The surface that this nanobody covers on its target, a bacterial SMc04008-like domain-containing protein, is built from helices and adjoining loops, and it mixes charged side chains with exposed hydrophobic ones. Every effect on binding described here comes from a computed assessment of the interface, and neither outcomes nor structures are experimental.

The target sequence is MANGPAADLDPQTKLELEAAAFRGLVTHLQNRKDVQNIDLMNLAGFCRNCLAKWYLAAAREKGVSMDYDGAREVVYGMTYDAWKDNYQAPASEEQKQKFQDTAHLHAKIPGAK

The starting nanobody is EVQLVESGGGLVQPGGSLRLSCAASGFSLSSSYRIGWVRRAPGKGEELVARINIKTGVTSYADSVKGRFTISADISKNTAYLQMNSLRVEDTAVYYCAREYDDPEYDILYSSYWGQGTLVTVSS

This is the structural model for those sequences.
Amino acid sequence: MANGPAADLDPQTKLELEAAAFRGLVTHLQNRKDVQNIDLMNLAGFCRNCLAKWYLAAAREKGVSMDYDGAREVVYGMTYDAWKDNYQAPASEEQKQKFQDTAHLHAKIPGAK
Amino acid sequence: EVQLVESGGGLVQPGGSLRLSCAASGFSLSSSYRIGWVRRAPGKGEELVARINIKTGVTSYADSVKGRFTISADISKNTAYLQMNSLRVEDTAVYYCAREYDDPEYDILYSSYWGQGTLVTVSS
């Protein structure tokens, strides 16, 4: 069985620690406006939109009314349209090719309805 | 057969005006996120001179052209325009219309497509 210090936490504290870590990750990604989503996908197989889809899937499992644009606002800290206008750049053909070549490594999004 | 066809270039004296057109075919401008004008002067790289968000109408301009150039779009004619006033010798370049759009196969990719360009020459 799992035996680290996290194994001894009560369920609510464990949830709160994971939520704080998520907020830290999201805030950092909001600050890294120099990093495109295609760069993240090509490096690690996930991006800001993947986080938004995970958030949306969890919201739907809990019966929370939310759409994709709402989940994106949580992750981006702004509307996705505003992000695209201010920070997103077109992908190069090289970036697109690598994205296609690594599709098998991309994150799976559970709970798609 | 997506096409962007630029027109309206030519020879003009300093201080003159030109209006460039970008006629789109094979797609509706309303399906684009942004339309922009990019110029390439001899021996220089590309400069984004003007951009309009088709959905919101918000425009932006390079500092080098602010107050002199105006971008607009007419969805009913499927055409974008660049009105160029108070032209200077430094505005001499080939001007390209650039379409920016969300890639239909991917929800995170953002692509651009350029026309063949129209030459603007500003000289006395």

Numbering runs sequentially along each chain, without an antibody scheme. In the starting model, the nanobody's Tyr33 and Arg34 (CDR1), Asn53 (CDR2) and Asp102 (CDR3) gather around target Lys84 and Asp85. Further along CDR3, Tyr106 and Ile108 lie against target Phe99, and Asp107 hydrogen-bonds to target Tyr68. Each variant is made from, and compared with, the best nanobody so far, called the incumbent.

Changing asparagine 53 to aspartate and tyrosine 106 to glutamate reduces predicted binding. The variant cannot be placed reliably on the target, so only the old contacts offer clues. Asn53 hydrogen-bonds to target Asp85, which may repel an aspartate, while glutamate is probably a poor substitute for the ring beside target Phe99.

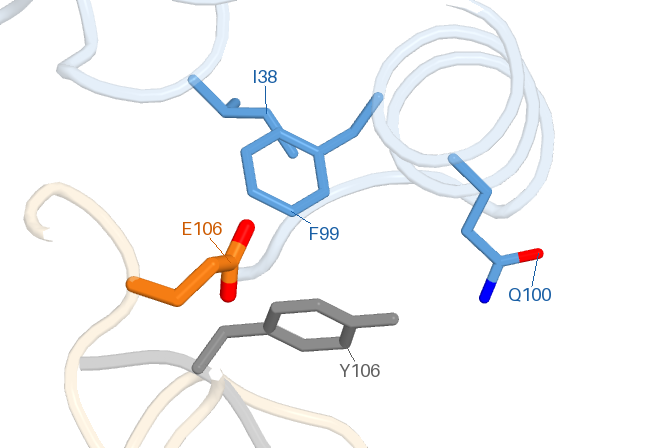
Tyrosine 106 to glutamate is shown with target Ile38, Phe99 and Gln100, the old side chain in gray, the new in orange and the target residues in blue. Each close-up shows one of several predicted models, with close polar atoms joined by dashes; the text counts only contacts that most of the models share.

A variant combining lysine 55 to leucine in CDR2 with aspartate 103 to arginine and serine 112 to aspartate in CDR3 scores below the incumbent. None of the original residues holds a steady contact with the target, and the variant's position is uncertain, so the contacts do not explain the loss.

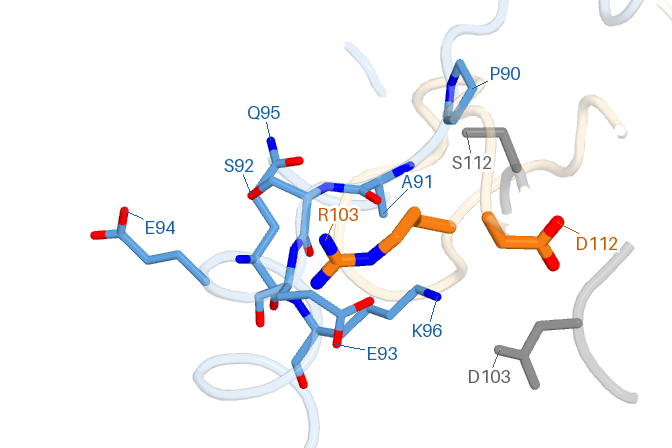
Serine 112 to aspartate and aspartate 103 to arginine are overlaid on the incumbent's pose, with target Pro90 through Lys96.

With tyrosine 33 to phenylalanine and arginine 34 to glutamine, predicted affinity decreases. No dependable complex emerges. In the incumbent, Tyr33 rests against target Lys84, while Arg34 bonds to that residue's backbone and forms a salt bridge with target Asp85. Phenylalanine keeps the ring but glutamine loses the charge, which makes the latter a plausible, though unisolated, cause.

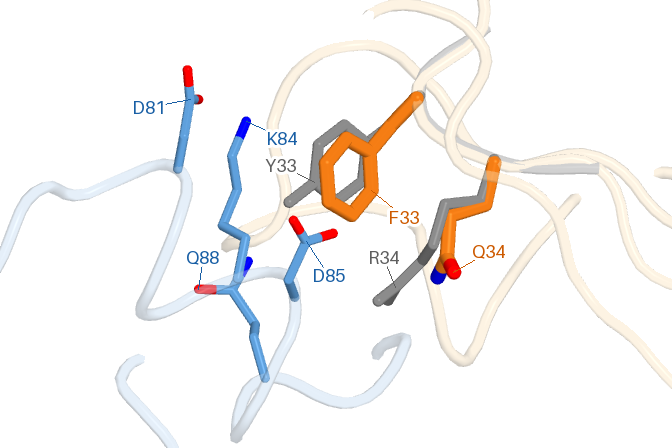
Tyrosine 33 to phenylalanine and arginine 34 to glutamine are overlaid on the incumbent's pose, with target Asp81, Lys84, Asp85 and Gln88.

Asparagine 53 to leucine, aspartate 107 to leucine and serine 112 to glycine together give a poorer predicted binder. Leucine side chains cannot reproduce the hydrogen bonds from Asn53 to target Asp85 and from Asp107 to target Tyr68. Their loss may be responsible, although the new arrangement is too uncertain to inspect.

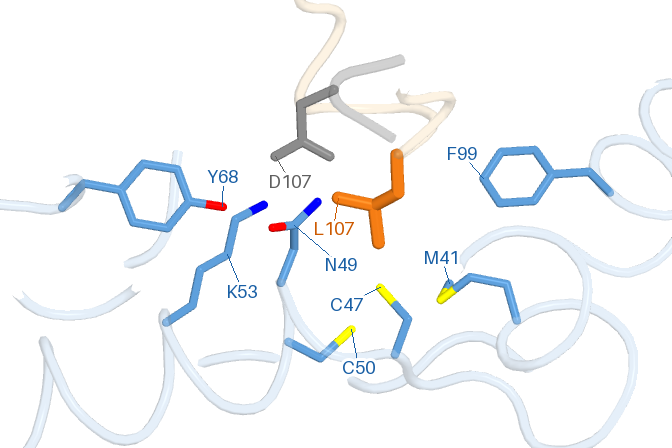
Aspartate 107 to leucine appears among target residues including Asn49, Lys53 and Tyr68.

Changing serine 111 to tyrosine in CDR3 improves predicted binding. The serine only grazes target Pro90 and Lys96, whereas the tyrosine settles against Pro90. Aromatic rings pair well with proline, and the larger side chain probably covers surface that serine leaves open. This variant becomes the incumbent.

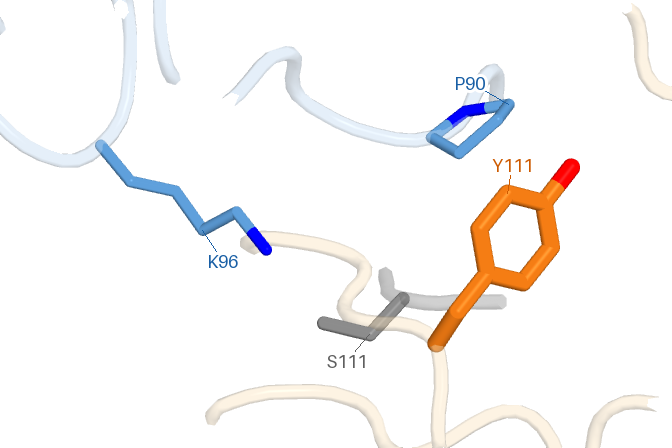
Serine 111 to tyrosine is shown with target Pro90 and Lys96.

Combining arginine 34 to serine, aspartate 102 to serine and tyrosine 106 to phenylalanine greatly reduces predicted binding. In the incumbent, Arg34 forms salt bridges with target Asp81 and Asp85, Asp102 engages target Lys84 and Gln88, and Tyr106 lies against target Met41 and Phe99. The variant has no trustworthy placement, but the short, neutral serines presumably give up the charge pairing.

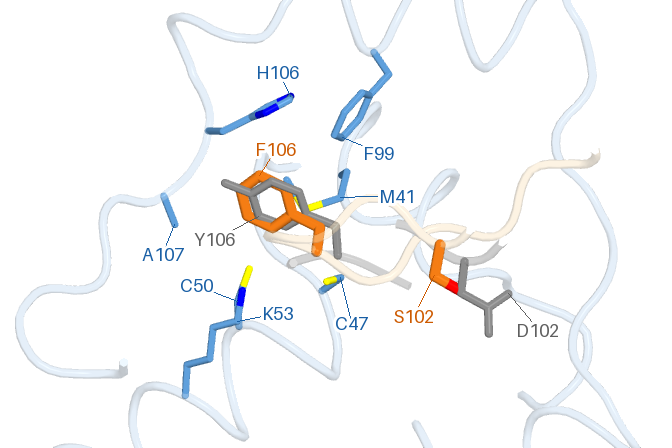
Tyrosine 106 to phenylalanine and aspartate 102 to serine appear with target residues including Met41, Cys50 and Phe99.

The variant carrying asparagine 53 to phenylalanine, aspartate 107 to glutamate and tyrosine 110 to phenylalanine scores far below the incumbent. Its binding mode is unresolved. Phenylalanine cannot keep the hydrogen bond from Asn53 to target Asp85, and glutamate may be too long for the bonds Asp107 now makes with target Asn37, Tyr80 and Gln88. Any cost at Tyr110, the CDR3 residue against target Lys96, cannot be separated from these.

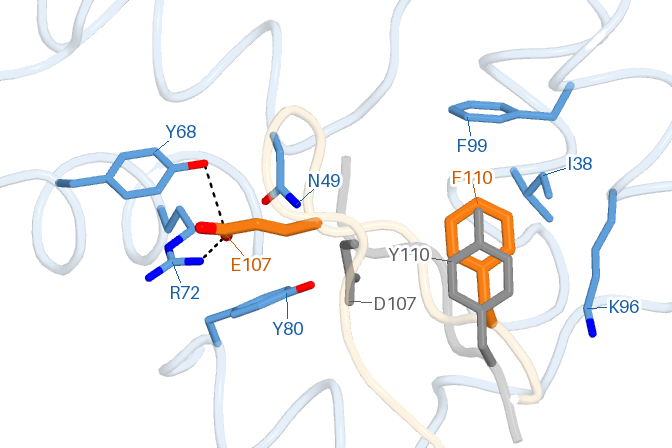
Aspartate 107 to glutamate and tyrosine 110 to phenylalanine are drawn with target residues including Tyr80, Lys96 and Phe99.

Arginine 34 to serine alone decreases predicted affinity. The complex is again poorly defined, and losing the salt bridges to target Asp81 and Asp85 is a likely reason. The decrease is smaller than when positions 102 and 106 change too, suggesting that at least one of those changes carries its own cost.

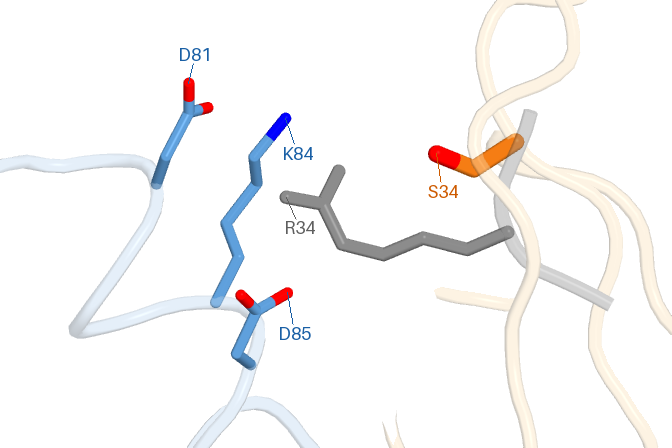
Arginine 34 to serine is shown with target Asp81, Lys84 and Asp85.

Threonine 56 to serine, aspartate 102 to tyrosine and aspartate 107 to leucine yield a much poorer predicted binder. Thr56, in CDR2, only brushes target Asp85, whereas the aspartates between them bond to target Asn37, Tyr80, Lys84 and Gln88. With no reliable model of the variant, disruption of this polar network remains an inference.

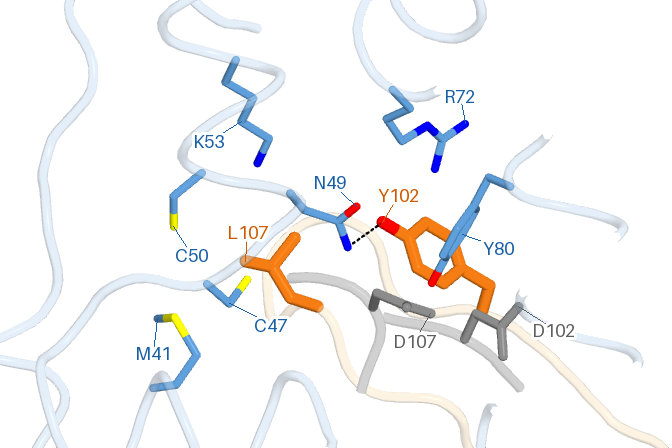
Aspartate 107 to leucine and aspartate 102 to tyrosine appear with target residues including Asn49, Arg72 and Tyr80.

When the only change is tyrosine 110 to tryptophan, predicted binding is reduced. The tyrosine ring lies along target Lys96, and the bulkier indole may not fit the same space, but the variant's placement is too doubtful to confirm this.

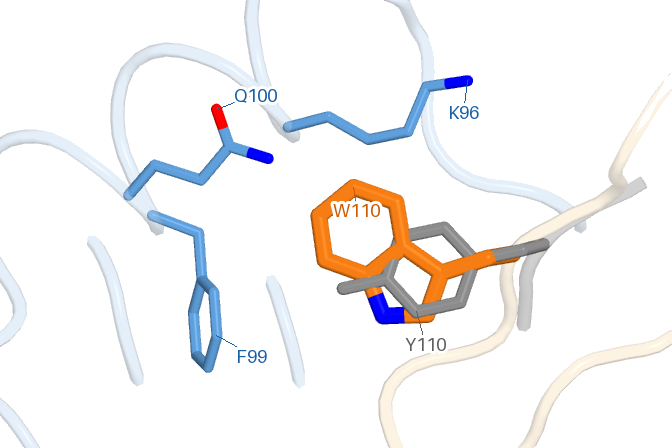
Tyrosine 110 to tryptophan is shown with target Lys96, Phe99 and Gln100.

With glutamate 105 to aspartate, leucine 109 to valine and tyrosine 111 to serine, all in CDR3, predicted affinity decreases sharply. Glu105 has only glancing contacts, but Leu109 covers target Gln88, Ala89 and Pro90, and Tyr111 also meets that proline. No clear pose results. Shortening these side chains probably uncovers the target loop, and the return to serine undoes the earlier gain.

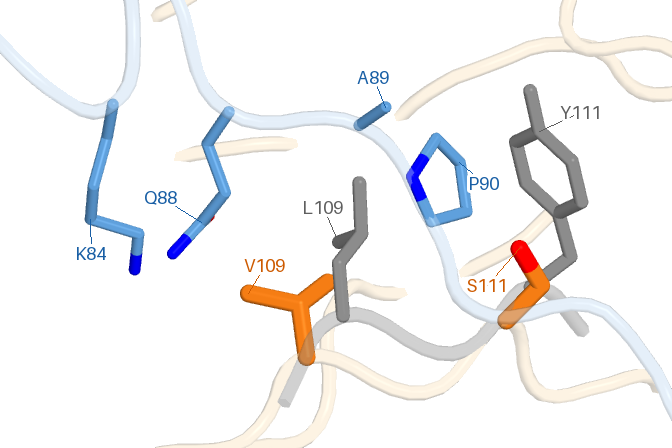
Leucine 109 to valine and tyrosine 111 to serine are drawn with target Lys84, Gln88, Ala89 and Pro90.

Valine 58 to phenylalanine, aspartate 102 to asparagine and proline 104 to aspartate together give a better predicted binder. In CDR2, Phe58 extends the valine's contact with target Asp85 to Asn86. Asn102 gives up the salt bridge to target Lys84, keeps the hydrogen bond to target Gln88 and adds one to target Tyr80. Where Pro104 scarcely reaches target Tyr68, Asp104 forms a salt bridge with target Arg72 and bonds through its backbone to target Asn49, Tyr68 and Arg72. The backbone of neighboring Glu105 also gains a bond to target Tyr68. Removing proline frees an amide and may let CDR3 settle closer, although no change is isolated. All three are carried forward.

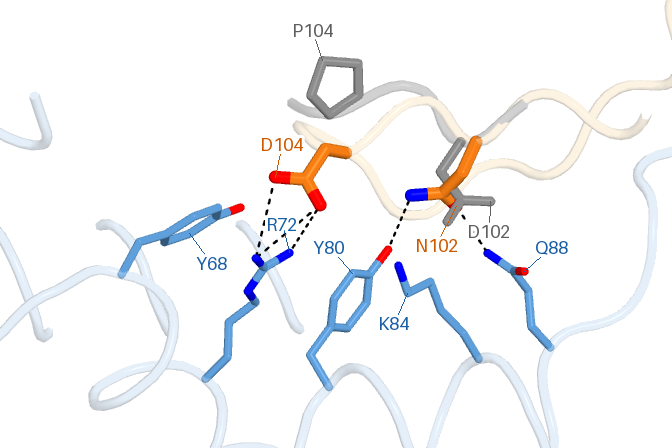
Proline 104 to aspartate and aspartate 102 to asparagine appear with target Tyr68, Arg72, Tyr80, Lys84 and Gln88.

A variant with arginine 34 to tyrosine, tyrosine 106 to aspartate and leucine 109 to valine scores far below the new incumbent. It cannot be positioned with confidence. Possible costs include losing the salt bridge to target Asp85, putting a charge where a ring meets target Met41, Cys50 and Phe99, and loosening position 109, where leucine covers target Gln88 to Pro90 and pairs its backbone with that of target Ala91.

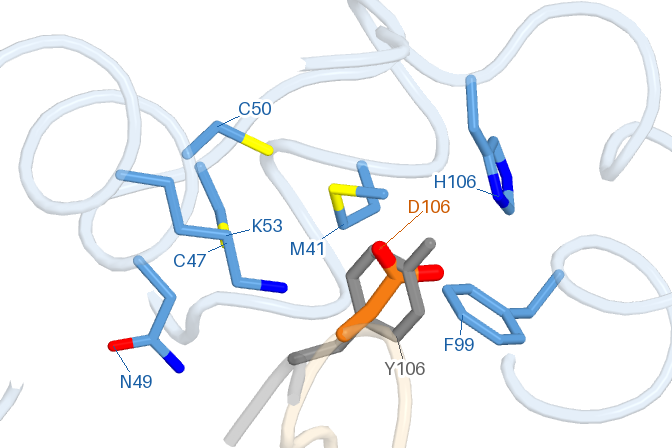
Tyrosine 106 to aspartate is shown among target residues including Met41, Cys50 and Phe99.

Pairing arginine 34 to asparagine with tyrosine 106 to tryptophan strongly reduces predicted binding. Asn34 keeps neither the arginine's contact with target Lys84 nor its salt bridge to target Asp85. Trp106 retains the packing against target Met41, Cys50 and Phe99 and adds a backbone hydrogen bond to target Asn37. The contacts therefore point toward position 34, without excluding a cost from the larger ring.

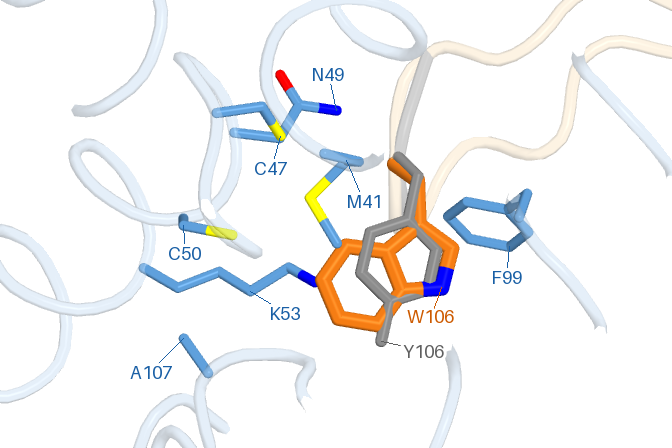
Tyrosine 106 to tryptophan is drawn with target residues including Met41, Cys47, Cys50 and Phe99.

With glutamate 100 to leucine and serine 112 to aspartate, both in CDR3, predicted affinity increases greatly. Glu100 has no stable partner on the target, but Leu100 rests against target Pro90, while position 112 makes no steady contact before or after. Elsewhere, Thr56 gains a hydrogen bond to target Asp85 and the Tyr106 backbone gains one to target Asn37, although Arg34 loses its packing against target Lys84 and its salt bridge to target Asp85. Replacing a charge with a hydrophobic group beside the proline plausibly explains the gain, but Asp112 may contribute indirectly. Both changes pass into the incumbent.

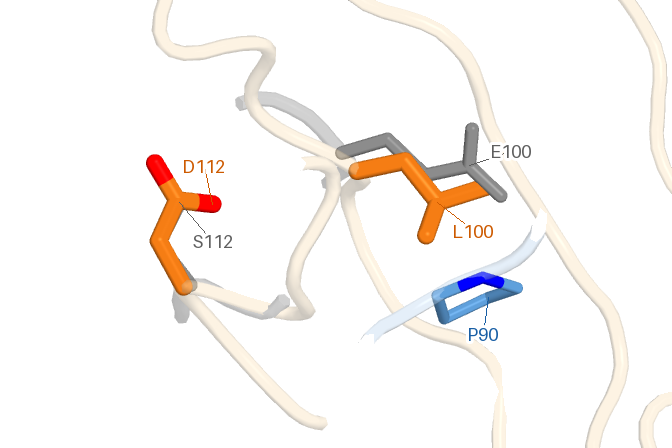
Glutamate 100 to leucine and serine 112 to aspartate are shown with target Pro90.

Arginine 51 to threonine in CDR2, together with tyrosine 106 to aspartate, makes a poorer predicted binder. The long arginine hydrogen-bonds to the target backbone at Lys84, Asp85 and Gln88, whereas threonine holds no lasting contact. Asp106 still meets target Phe99 but loses target Met41 and Asn37. The backbone bond from Asp104 to target Arg72 and the packing of Asp107 against target Gln88 also disappear. Either change could account for the decline.

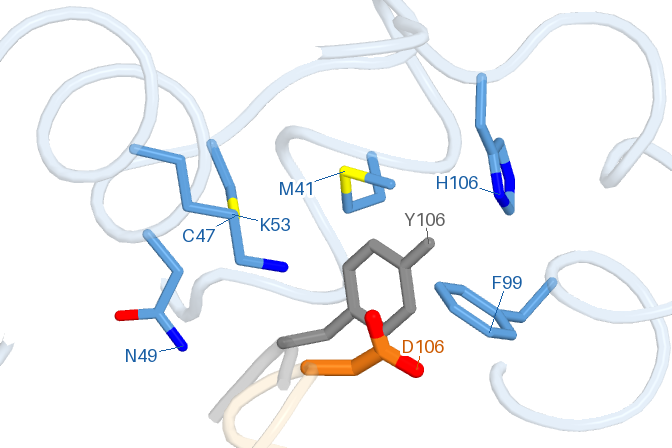
Tyrosine 106 to aspartate appears with target residues including Met41, Lys53 and Phe99.

The combination of arginine 51 to tyrosine, glutamate 105 to tyrosine and tyrosine 111 to valine scores far below the incumbent. Tyr51 bonds to the target backbone at Lys84 and Asp85 but misses Gln88. Tyr105 preserves the glutamate's backbone bonds, yet trades a salt bridge with target Lys53 for packing. Val111 leaves target Pro90 and only skims target Lys96, and Tyr106 loses its bond to target Asn37. Several modest losses may be adding up.

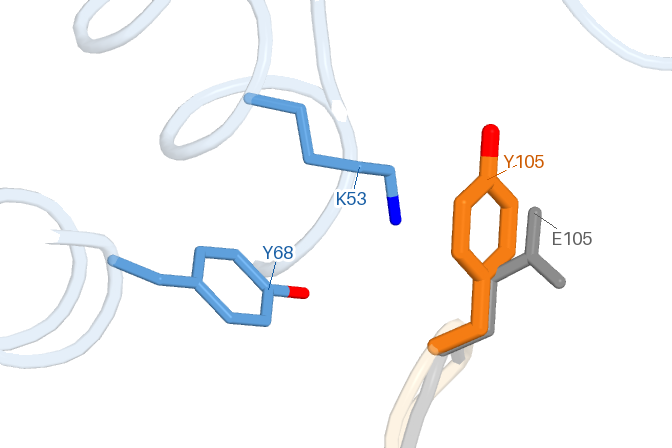
Glutamate 105 to tyrosine is shown with target Lys53 and Tyr68.

Changing aspartate 104 to leucine reduces predicted binding. The aspartate's salt bridge to target Arg72 and its backbone bonds to target Asn49 and Arg72 give way to marginal contact. Tyr106 gains packing against target Cys47 and Cys50, and Asp107 gains a bond to target Tyr76 while losing its packing against target Gln88, but these shifts do not compensate. Since leucine also has a free backbone amide, the aspartate side chain appears to matter beyond the mere removal of proline.

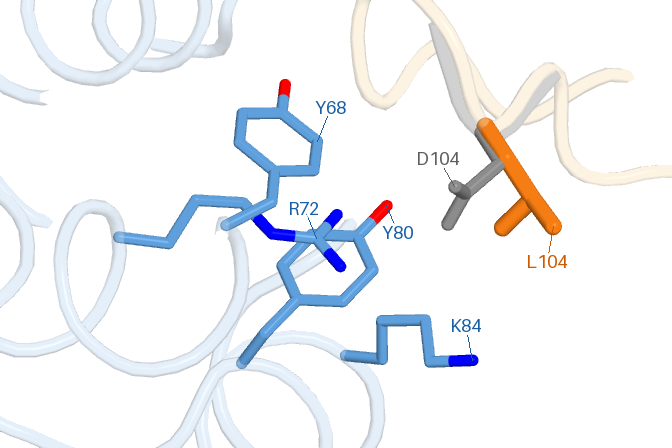
Aspartate 104 to leucine is drawn with target Tyr68, Arg72, Tyr80 and Lys84.

The best design overall carries valine 58 to phenylalanine, glutamate 100 to leucine, aspartate 102 to asparagine, proline 104 to aspartate, serine 111 to tyrosine and serine 112 to aspartate. It scores far above the starting nanobody, and its interface is modelled with confidence.

Its sequence is EVQLVESGGGLVQPGGSLRLSCAASGFSLSSSYRIGWVRRAPGKGEELVARINIKTGFTSYADSVKGRFTISADISKNTAYLQMNSLRVEDTAVYYCARLYNDDEYDILYYDYWGQGTLVTVSS

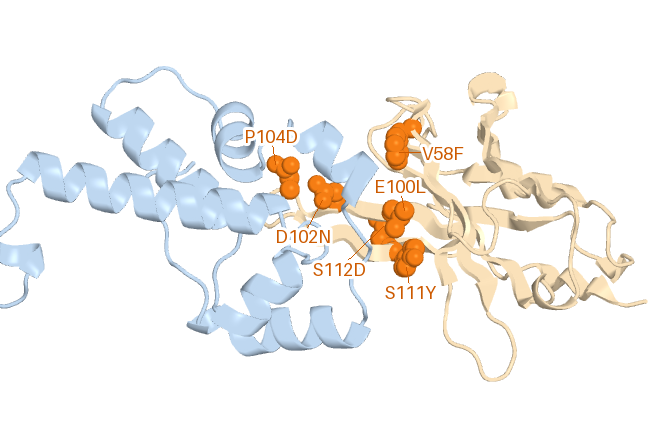
The whole final complex is shown with the target in pale blue, the nanobody in pale orange and the side chains that differ from the start as orange spheres.

Against this target, the predictions favor a binder whose CDR3 covers two hydrophobic patches and satisfies the polar groups nearby. Target Pro90 is best surrounded by sizeable nonpolar or aromatic side chains, here Leu100, Leu109 and Tyr111 together with framework Leu48. Target Ile38, Met41 and Phe99 suit the binder's Tyr106 and Ile108, and target Lys96 suits tyrosine at 110 better than tryptophan. Acidic residues are favored at 104 and 105, facing target Arg72 and Lys53, and compact hydrogen-bonding residues at 102 and 107, facing target Tyr80 and Gln88.

Along target Lys84 to Gln88, the predictions favor arginines at 34 and 51, which both reach the target backbone in the final model, with Asn53 and Thr56 bonding to target Asp85 and Phe58 packed alongside. They argue against replacing Arg34, putting an acid at 106, shrinking the residues around target Pro90, or exchanging the polar side chains at 53, 104 and 107 for hydrophobic ones. The evidence is most direct at positions 34, 104, 110 and 111, where changes are made singly, and elsewhere it rests on combined changes and modelled contacts.